# Nanobody mutants against Algoriphagus TssD

Target, the type VI secretion system tube protein TssD from Algoriphagus: MSQFILLTLASSRQGNIAGSVVKAGFEGLIEVFSTSHEIAIESSSSSIRSRFRTKHDVFAITKGIDKATVLLYDSLIRSERFSEMRLDCYSTGEDGSLSRFYSVELKDARIASIKQQLADPSLSPISELEVVSFTYGTITWLFADGSLEASGNATLLN

Starting nanobody, numbered sequentially along the chain: QVQLQESGGGLVQAGGSLRLSCAASRSTSFFYAMNWYRQPPGMQRELVATIKSPLSIKYADSVKGRFTISRDRARNTVYLQMNSLKPEDTGVYYCNANLVGVTDLDKEDYWGQGTQVTVSS

The two are predicted to dock like this:
């Protein structure tokens, strides 16, 4: 069983932001190779009454350089808010069937940073790579096509 | 620490097949990419195949259509299925894995010890 992650991204100004995925049924989506994200409970030794405040770190993705790259830089420079941002995690069965088992939806997302490396492929097997970090207002987690769902709101702390 | 161990090399006649295995000491899902390289006798090591995901697989032109890279997450193993072998496929085959930091671009590379493949005419 193998897994892959696809990103759907859109803004009011640009519409859908297309990547370079060519697989039938997923044409033009953005492939994501990994994510990094943390939400932690802020704790204070000075608080007797428990106040559960959350700290939402940026949501970071790792991707190759693809058709979306230029549009993402344009969005970063313009401080553009995305109207849709959704990551879908797929698994492949031994028979080749595809199952979307986990999704993350980010509302009011903006790019906070892009870190890019383009190196000589004769010197490194990792010759094209970027990390894109996002802030967001609301995050929603979905499992098994939404049979289980939870949400969090980052605007309470940031 | 990550350890990679290749197996499945050997002597095979031209037109034959071999399947190489690379067992990893940790889940292969943590790596950005898993690669096979080969070093022909008297030549420099060259990239043969790369797998980043089921949607992102790349082959050297010399092996396209004959070799298939795949990953078995349950066994922490990457395979290279080599069909229609030619004498020029002879060499030491190395498994290689790349770990890349998600919040930065720090890179770590891991290499196996290699397994010999010899294709006789």
């Amino acid at each position: 069983m193998s897994q892959f992650i696809l990103l759907t991204l859109a803004s009011s100004r640009q519409g859908n932001i297309a990547g370079s995925v060519v697989k039938a049924g997923f044409e033009g989506l953005i492939e994501v190779f990994s994510t990094s994200h943390e939400i932690a409970i802020e704790s204070s030794s000075s608080s007797i009454r428990s106040r559960f405040r959350t700290k939402h770190d940026v949501f970071a993705i790792t991707k190759g350089i693809d058709k979306a790259t230029v549009l993402l830089y344009d969005s970063l420079i313009r401080s553009e808010r995305f109207s849709e941002m959704r990551l879908d995690c797929y698994s492949t069965g031994e028979d080749g069937s595809l199952s979307r088992f986990y999704s993350v939806e980010l509302k009011d997302a903006r790019i906070a940073s892009i870190k890019q490396q383009l190196a000589d492929p004769s010197l490194s097997p990792i010759s094209e790579l970027e990390v894109v970090s996002f802030t967001y207002g609301t995050i929603t987690w979905l499992f098994a096509d939404g049979s289980l769902e939870a949400s969090g709101n980052a605007t309470l702390l940031n | 620490q990550v350890q990679l161990q290749e197996s499945g090399g050997g002597l095979v006649q031209a037109g034959g097949s071999l399947r190489l295995s690379c067992a990893a000491s940790r889940s292969t899902s943590f790596f950005y990419a898993m690669n096979w390289y080969r070093q022909p006798p008297g030549m420099q090591r060259e990239l043969v195949a790369t797998i980043k995901s089921p949607l992102s697989i790349k082959y050297a032109d010399s092996v396209k259509g004959r070799f298939t890279i795949s990953r078995d997450r349950a066994r922490n193993t990457v395979y290279l299925q080599m069909n229609s072998l030619k004498p020029e496929d002879t060499g030491v085959y190395y498994c290689n894995a790349n770990l890349v930091g998600v919040t930065d671009l720090d890179k770590e590379d891991y290499w196996g010890q290699g397994t010999q493949v010899t294709v006789s005419s």

All structures and binding effects here were computed predictions, not measurements.

## V102P

For V102P, the predicted binding verdict was neutral. In the nanobody's CDR3, Val102 had rested against target Thr35 and Ser36, whereas proline only grazed Ser36 and Thr62. The lighter contact carried no evident cost, and the starting design remained the current lead.

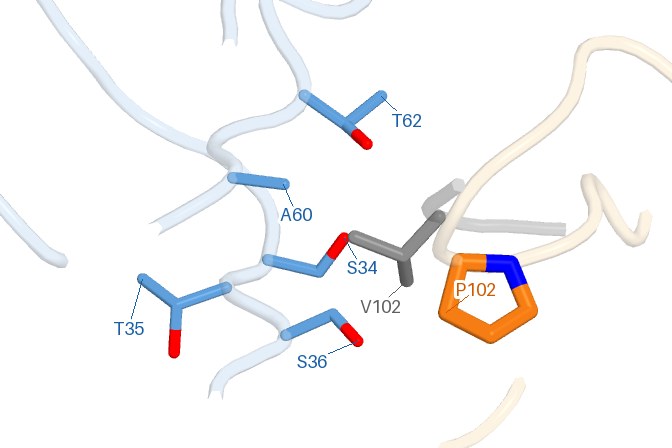
V102P near target Ser34, Thr35, Ser36, Ala60 and Thr62, with the old side chain gray, the new one orange and target residues blue. Dashes in these pictures mark polar contacts in a single prediction; some don't hold up in repeat predictions, and the text doesn't count them.

## S56R

Under S56R, the modelled interface became much weaker. Ser56 in CDR2 had hydrogen-bonded to target Glu31 and lain against target Phe33, but the mutant could not be placed reliably. Arginine can pair with glutamate, yet it was probably too long for a spot that suited a small hydroxyl.

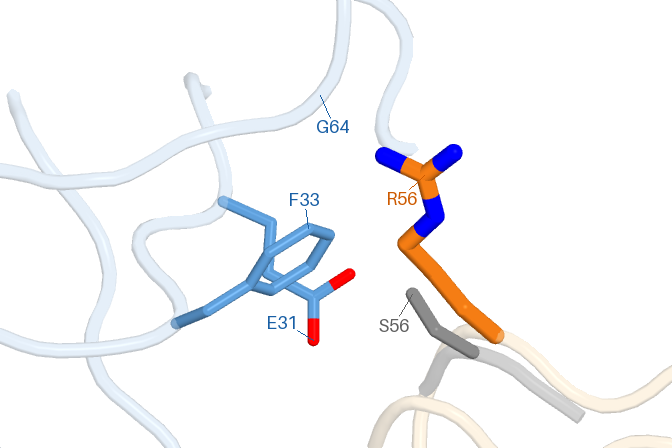
S56R with target Glu31, Phe33 and Gly64.

## L105A

The expected effect of L105A on affinity was strongly detrimental. Leu105 in CDR3 had covered target Lys115, Gln116, Leu129 and Val131. Alanine yielded no dependable binding geometry, suggesting that a methyl group was too small to bury this partly hydrophobic patch.

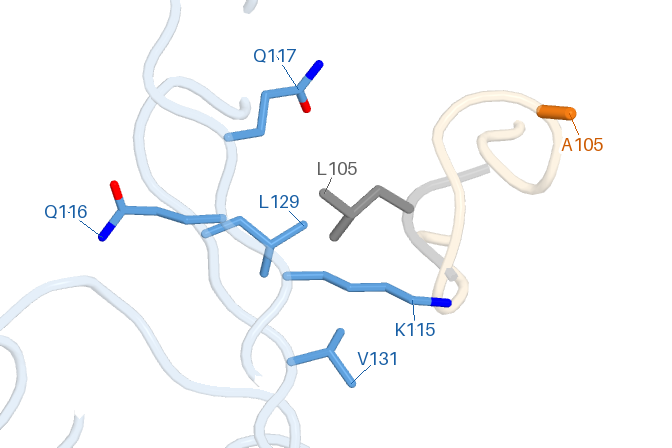
L105A laid onto the earlier design's pose, with target Lys115, Gln116, Gln117, Leu129 and Val131.

## P54Q and L105Y

With P54Q and L105Y, the nanobody was predicted to bind far more loosely. Pro54 in CDR2 had met target Ser2, Gln3 and Phe4, while Leu105 had occupied the patch around target Leu129. The mutant's placement was uncertain. Either the loss of proline's rigidity or tyrosine's added bulk could have been responsible.

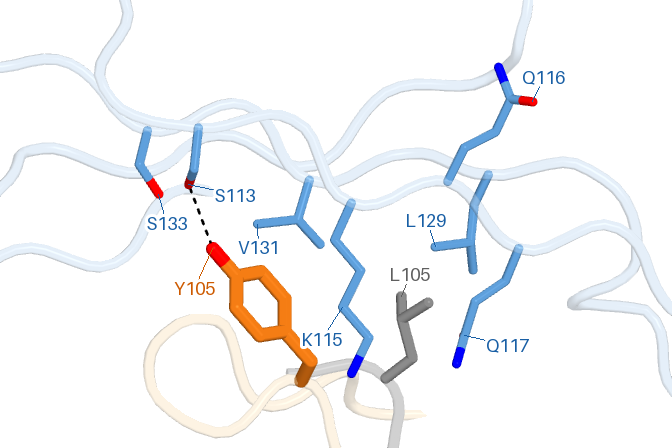
L105Y near target Lys115, Gln116, Gln117, Leu129 and Val131.

## Y32Q and V100W

In our computational screen, Y32Q with V100W weakened binding severely. Tyr32 in CDR1 had spanned target Phe33, Thr62, Ile126 and Leu129, and Val100 in CDR3 had also met Leu129. No reliable complex emerged. Glutamine removed an aromatic ring from a largely nonpolar surface and tryptophan may have crowded it, but their effects could not be separated.

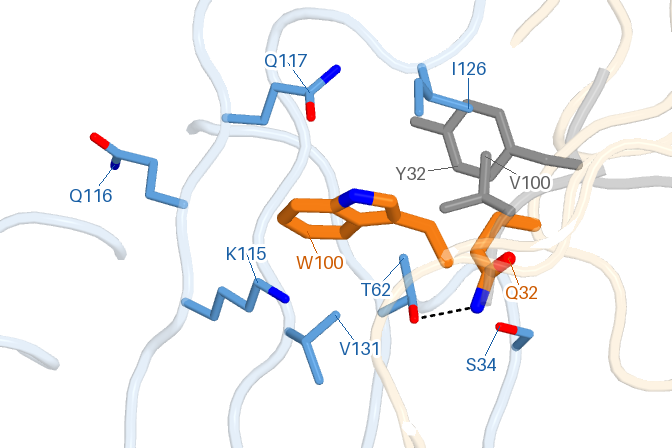
Y32Q and V100W with target residues including Ser34, Thr62, Ile126 and Val131.

## T103N

For T103N, the computed verdict was neutral. Thr103 in CDR3 had formed a backbone hydrogen bond to target Lys115, while asparagine merely brushed target Ser36 and Ala60. That bond seemed dispensable, and the mutation was not kept.

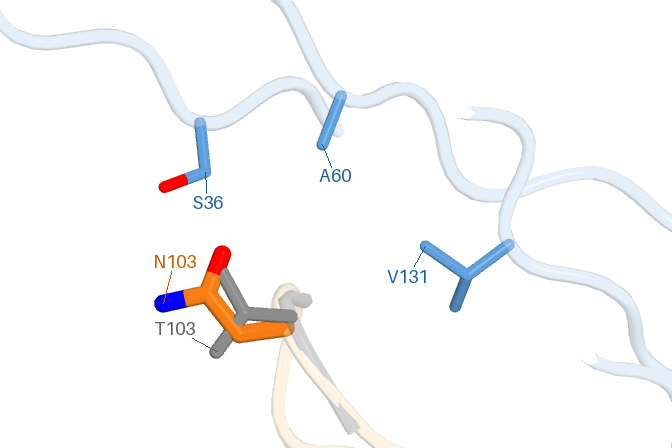
T103N with target Ser36, Ala60 and Val131.

## K52W and G101I

Under K52W and G101I, the predicted interface became weaker. Lys52 in CDR2 had leaned on target Phe33, and Gly101 in CDR3 had just reached target Val131. The mutant lacked a trustworthy pose. Both mutations added bulk, and isoleucine also restricted a flexible backbone position, so either may have disturbed the fit.

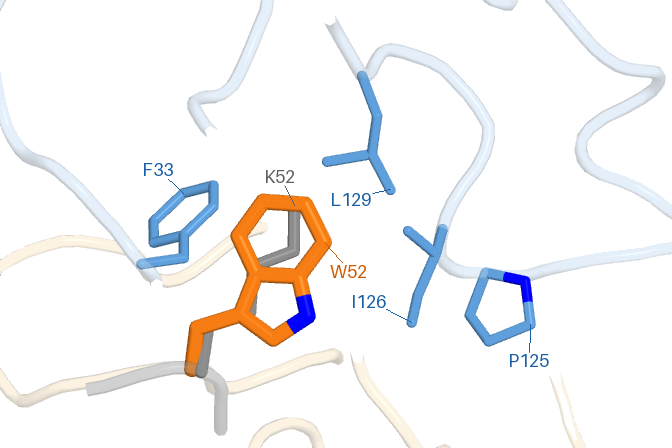
K52W with target Phe33, Pro125, Ile126 and Leu129.

## L105Y

The computed effect of L105Y alone was strongly detrimental. Leucine's contacts with target Lys115, Gln116, Leu129 and Val131 gave way to an uncertain placement. This mutation was therefore enough to account for the earlier P54Q and L105Y result, leaving the effect of P54Q unknown. Together with L105A, it suggested that the patch suited a medium-sized aliphatic side chain.

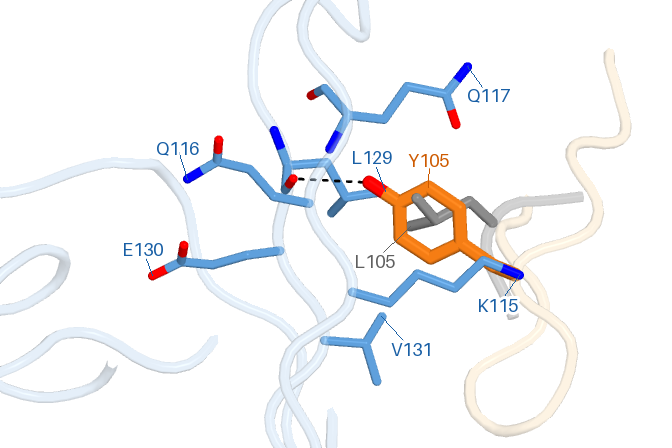
L105Y with target Lys115, Gln116, Gln117, Leu129, Glu130 and Val131.

## L55P

With L55P, the nanobody was expected to bind much more loosely. Leu55 in CDR2 had nestled against target Phe4, Lys23 and Glu31, and the mutant had no well-defined position on the target. Proline probably lacked the reach to fill this site and may also have distorted the loop.

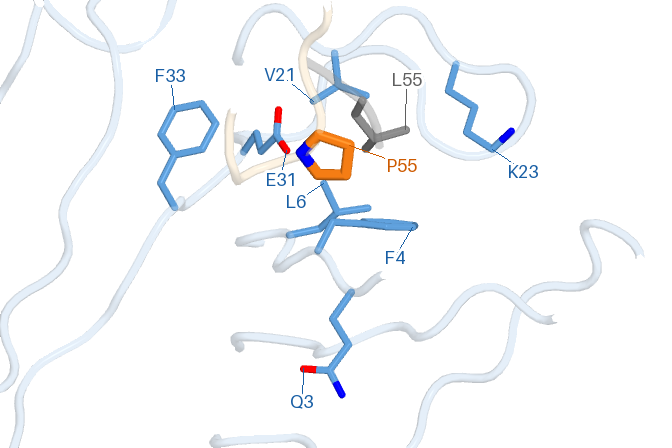
L55P laid onto the earlier design's pose, with target residues including Phe4, Leu6, Lys23 and Glu31.

## L55S

Our screen predicted that L55S would greatly weaken binding. The nanobody again could not be placed reliably without leucine against target Phe4, Lys23 and Glu31. Since serine lacks proline's backbone constraint, lost hydrophobic bulk was the simplest explanation for both mutants. The starting design was still the current lead.

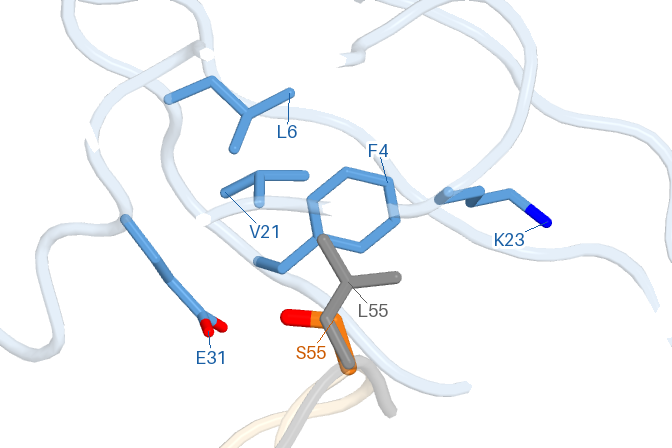
L55S laid onto the earlier design's pose, with target Phe4, Leu6, Val21, Lys23 and Glu31.

## K52I

For K52I, the predicted verdict was favorable. Nanobody residue 52 touched target Phe33 both before and after, so the gain probably came from the chemistry of that contact. Isoleucine offered the aromatic ring a compact nonpolar partner, without lysine's charge or tryptophan's bulk. This mutant became the current lead.

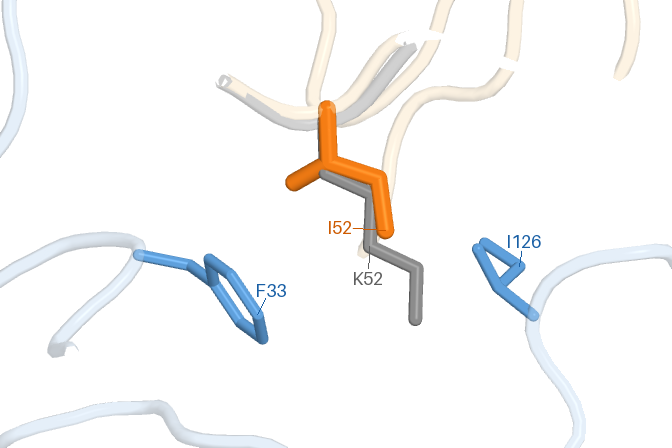
K52I with target Phe33 and Ile126.

## I52T and S56R

Under I52T and S56R, the modelled interface became far weaker than the current lead's. Nanobody Ile52 and Ser56 had both met target Phe33, with Ser56 also bonding to target Glu31, and no credible pose remained. S56R had already been very damaging alone, so little could be inferred about threonine. The current lead kept Ile52 and Ser56.

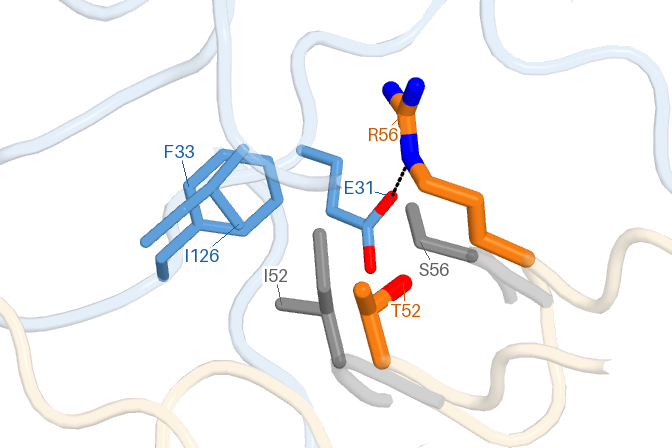
I52T and S56R with target Glu31, Phe33 and Ile126.

## V102P with Ile52 present

The expected effect of V102P on the current lead was beneficial. Nanobody Val102 had sat against target Ser36, which proline only skimmed, and nanobody Ser56 lost its contact with target Phe33. These contacts did not explain the gain. Proline may have stiffened CDR3, but its neutral result in the starting design suggested that any benefit depended on context. V102P was carried forward with K52I.

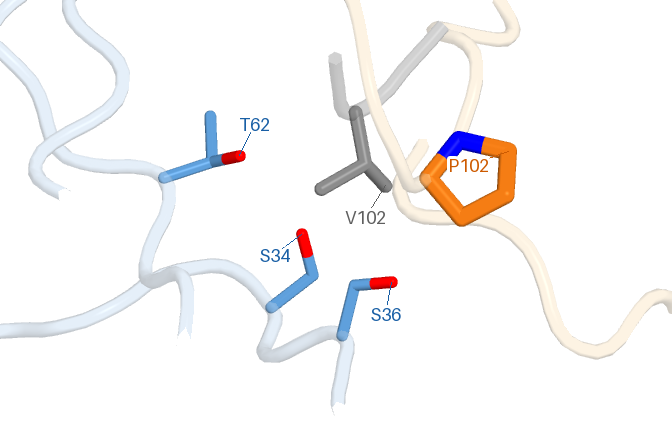
V102P with target Ser34, Ser36 and Thr62.

## F31K and D106G

With F31K and D106G, the nanobody was predicted to bind more tightly. Phe31 in CDR1 had lain against target Phe33 and Leu129, whereas lysine made no lasting contact. Asp106 in CDR3 had no consistent partner, and glycine lightly touched target Gln117 and Ile126.

The pose also shifted, bringing nanobody Phe30 against target Gln3, Phe4 and Ile5. Nanobody Ala33 left target Ile126, nanobody Pro54 left target Phe4, and nanobody Lys107 lost its hydrogen bond to the Ile126 backbone. The gain plausibly came from this repositioning, though neither mutation could be credited alone. Both joined the current lead.

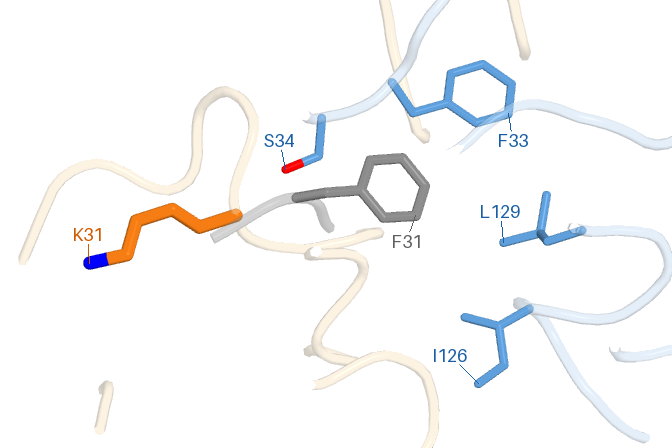
F31K with target Phe33, Ser34, Ile126 and Leu129.

## P102A and L105R

In our computational screen, P102A with L105R weakened binding sharply. In the current lead, nanobody Pro102 had settled against target Ser34, Thr35, Ser36, Ala60, Ile61 and Val131, and nanobody Leu105 against target Ile126, Leu129 and Val131. Neither replacement held a stable contact.

The pose moved, and nanobody Phe30 lost target Gln3, Phe4 and its backbone hydrogen bond to Ser34. New contacts from nanobody Ile52, Leu55 and Val100 to target Ile126, Leu6 and Leu129, respectively, did not compensate. A charge on the hydrophobic patch was a plausible cause, but the loss of proline could also have mattered. Neither mutation was kept.

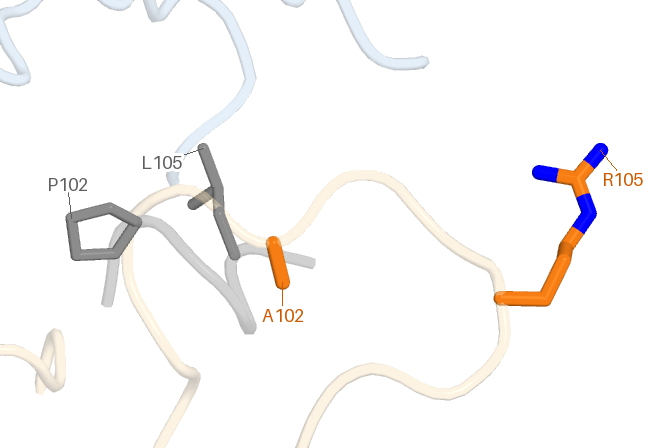
P102A and L105R with the old nanobody laid onto the new pose, where no target residue was close enough to draw.

## Final design

The best design carried F31K, K52I, V102P and D106G. It had a confidently modelled interface and was predicted to bind far better than the starting nanobody.

Final sequence: QVQLQESGGGLVQAGGSLRLSCAASRSTSFKYAMNWYRQPPGMQRELVATIISPLSIKYADSVKGRFTISRDRARNTVYLQMNSLKPEDTGVYYCNANLVGPTDLGKEDYWGQGTQVTVSS

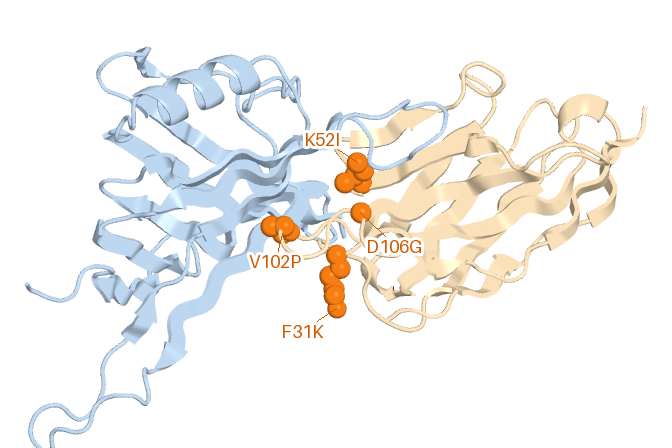
The final complex, with the target pale blue, the nanobody pale orange and side chains that differ from the start as orange spheres.

## What the predictions favored

The predictions favored medium-sized aliphatic side chains on the target's nonpolar patches: nanobody Leu105 on target Ile126, Leu129 and Val131, Leu55 by target Phe4, and Ile52 on target Phe33. They also favored a small hydroxyl at nanobody position 56, which hydrogen-bonded to target Glu31 alongside Ser53, and proline at 102 once Ile52 was present.

Other contacts in the final model were not tested by mutation. Nanobody Phe30 lay along target Gln3 to Ile5, nanobody Lys58 formed a salt bridge with target Glu128, and nanobody Asn35, Leu47 and Thr50 surrounded target Pro125.

The clearest changes to avoid were shortening either leucine, placing tyrosine at 105 and placing arginine at 56. Added bulk at 52, 100 or 101, glutamine at 32 and charge at 105 were also suspect, but were tested only alongside other mutations.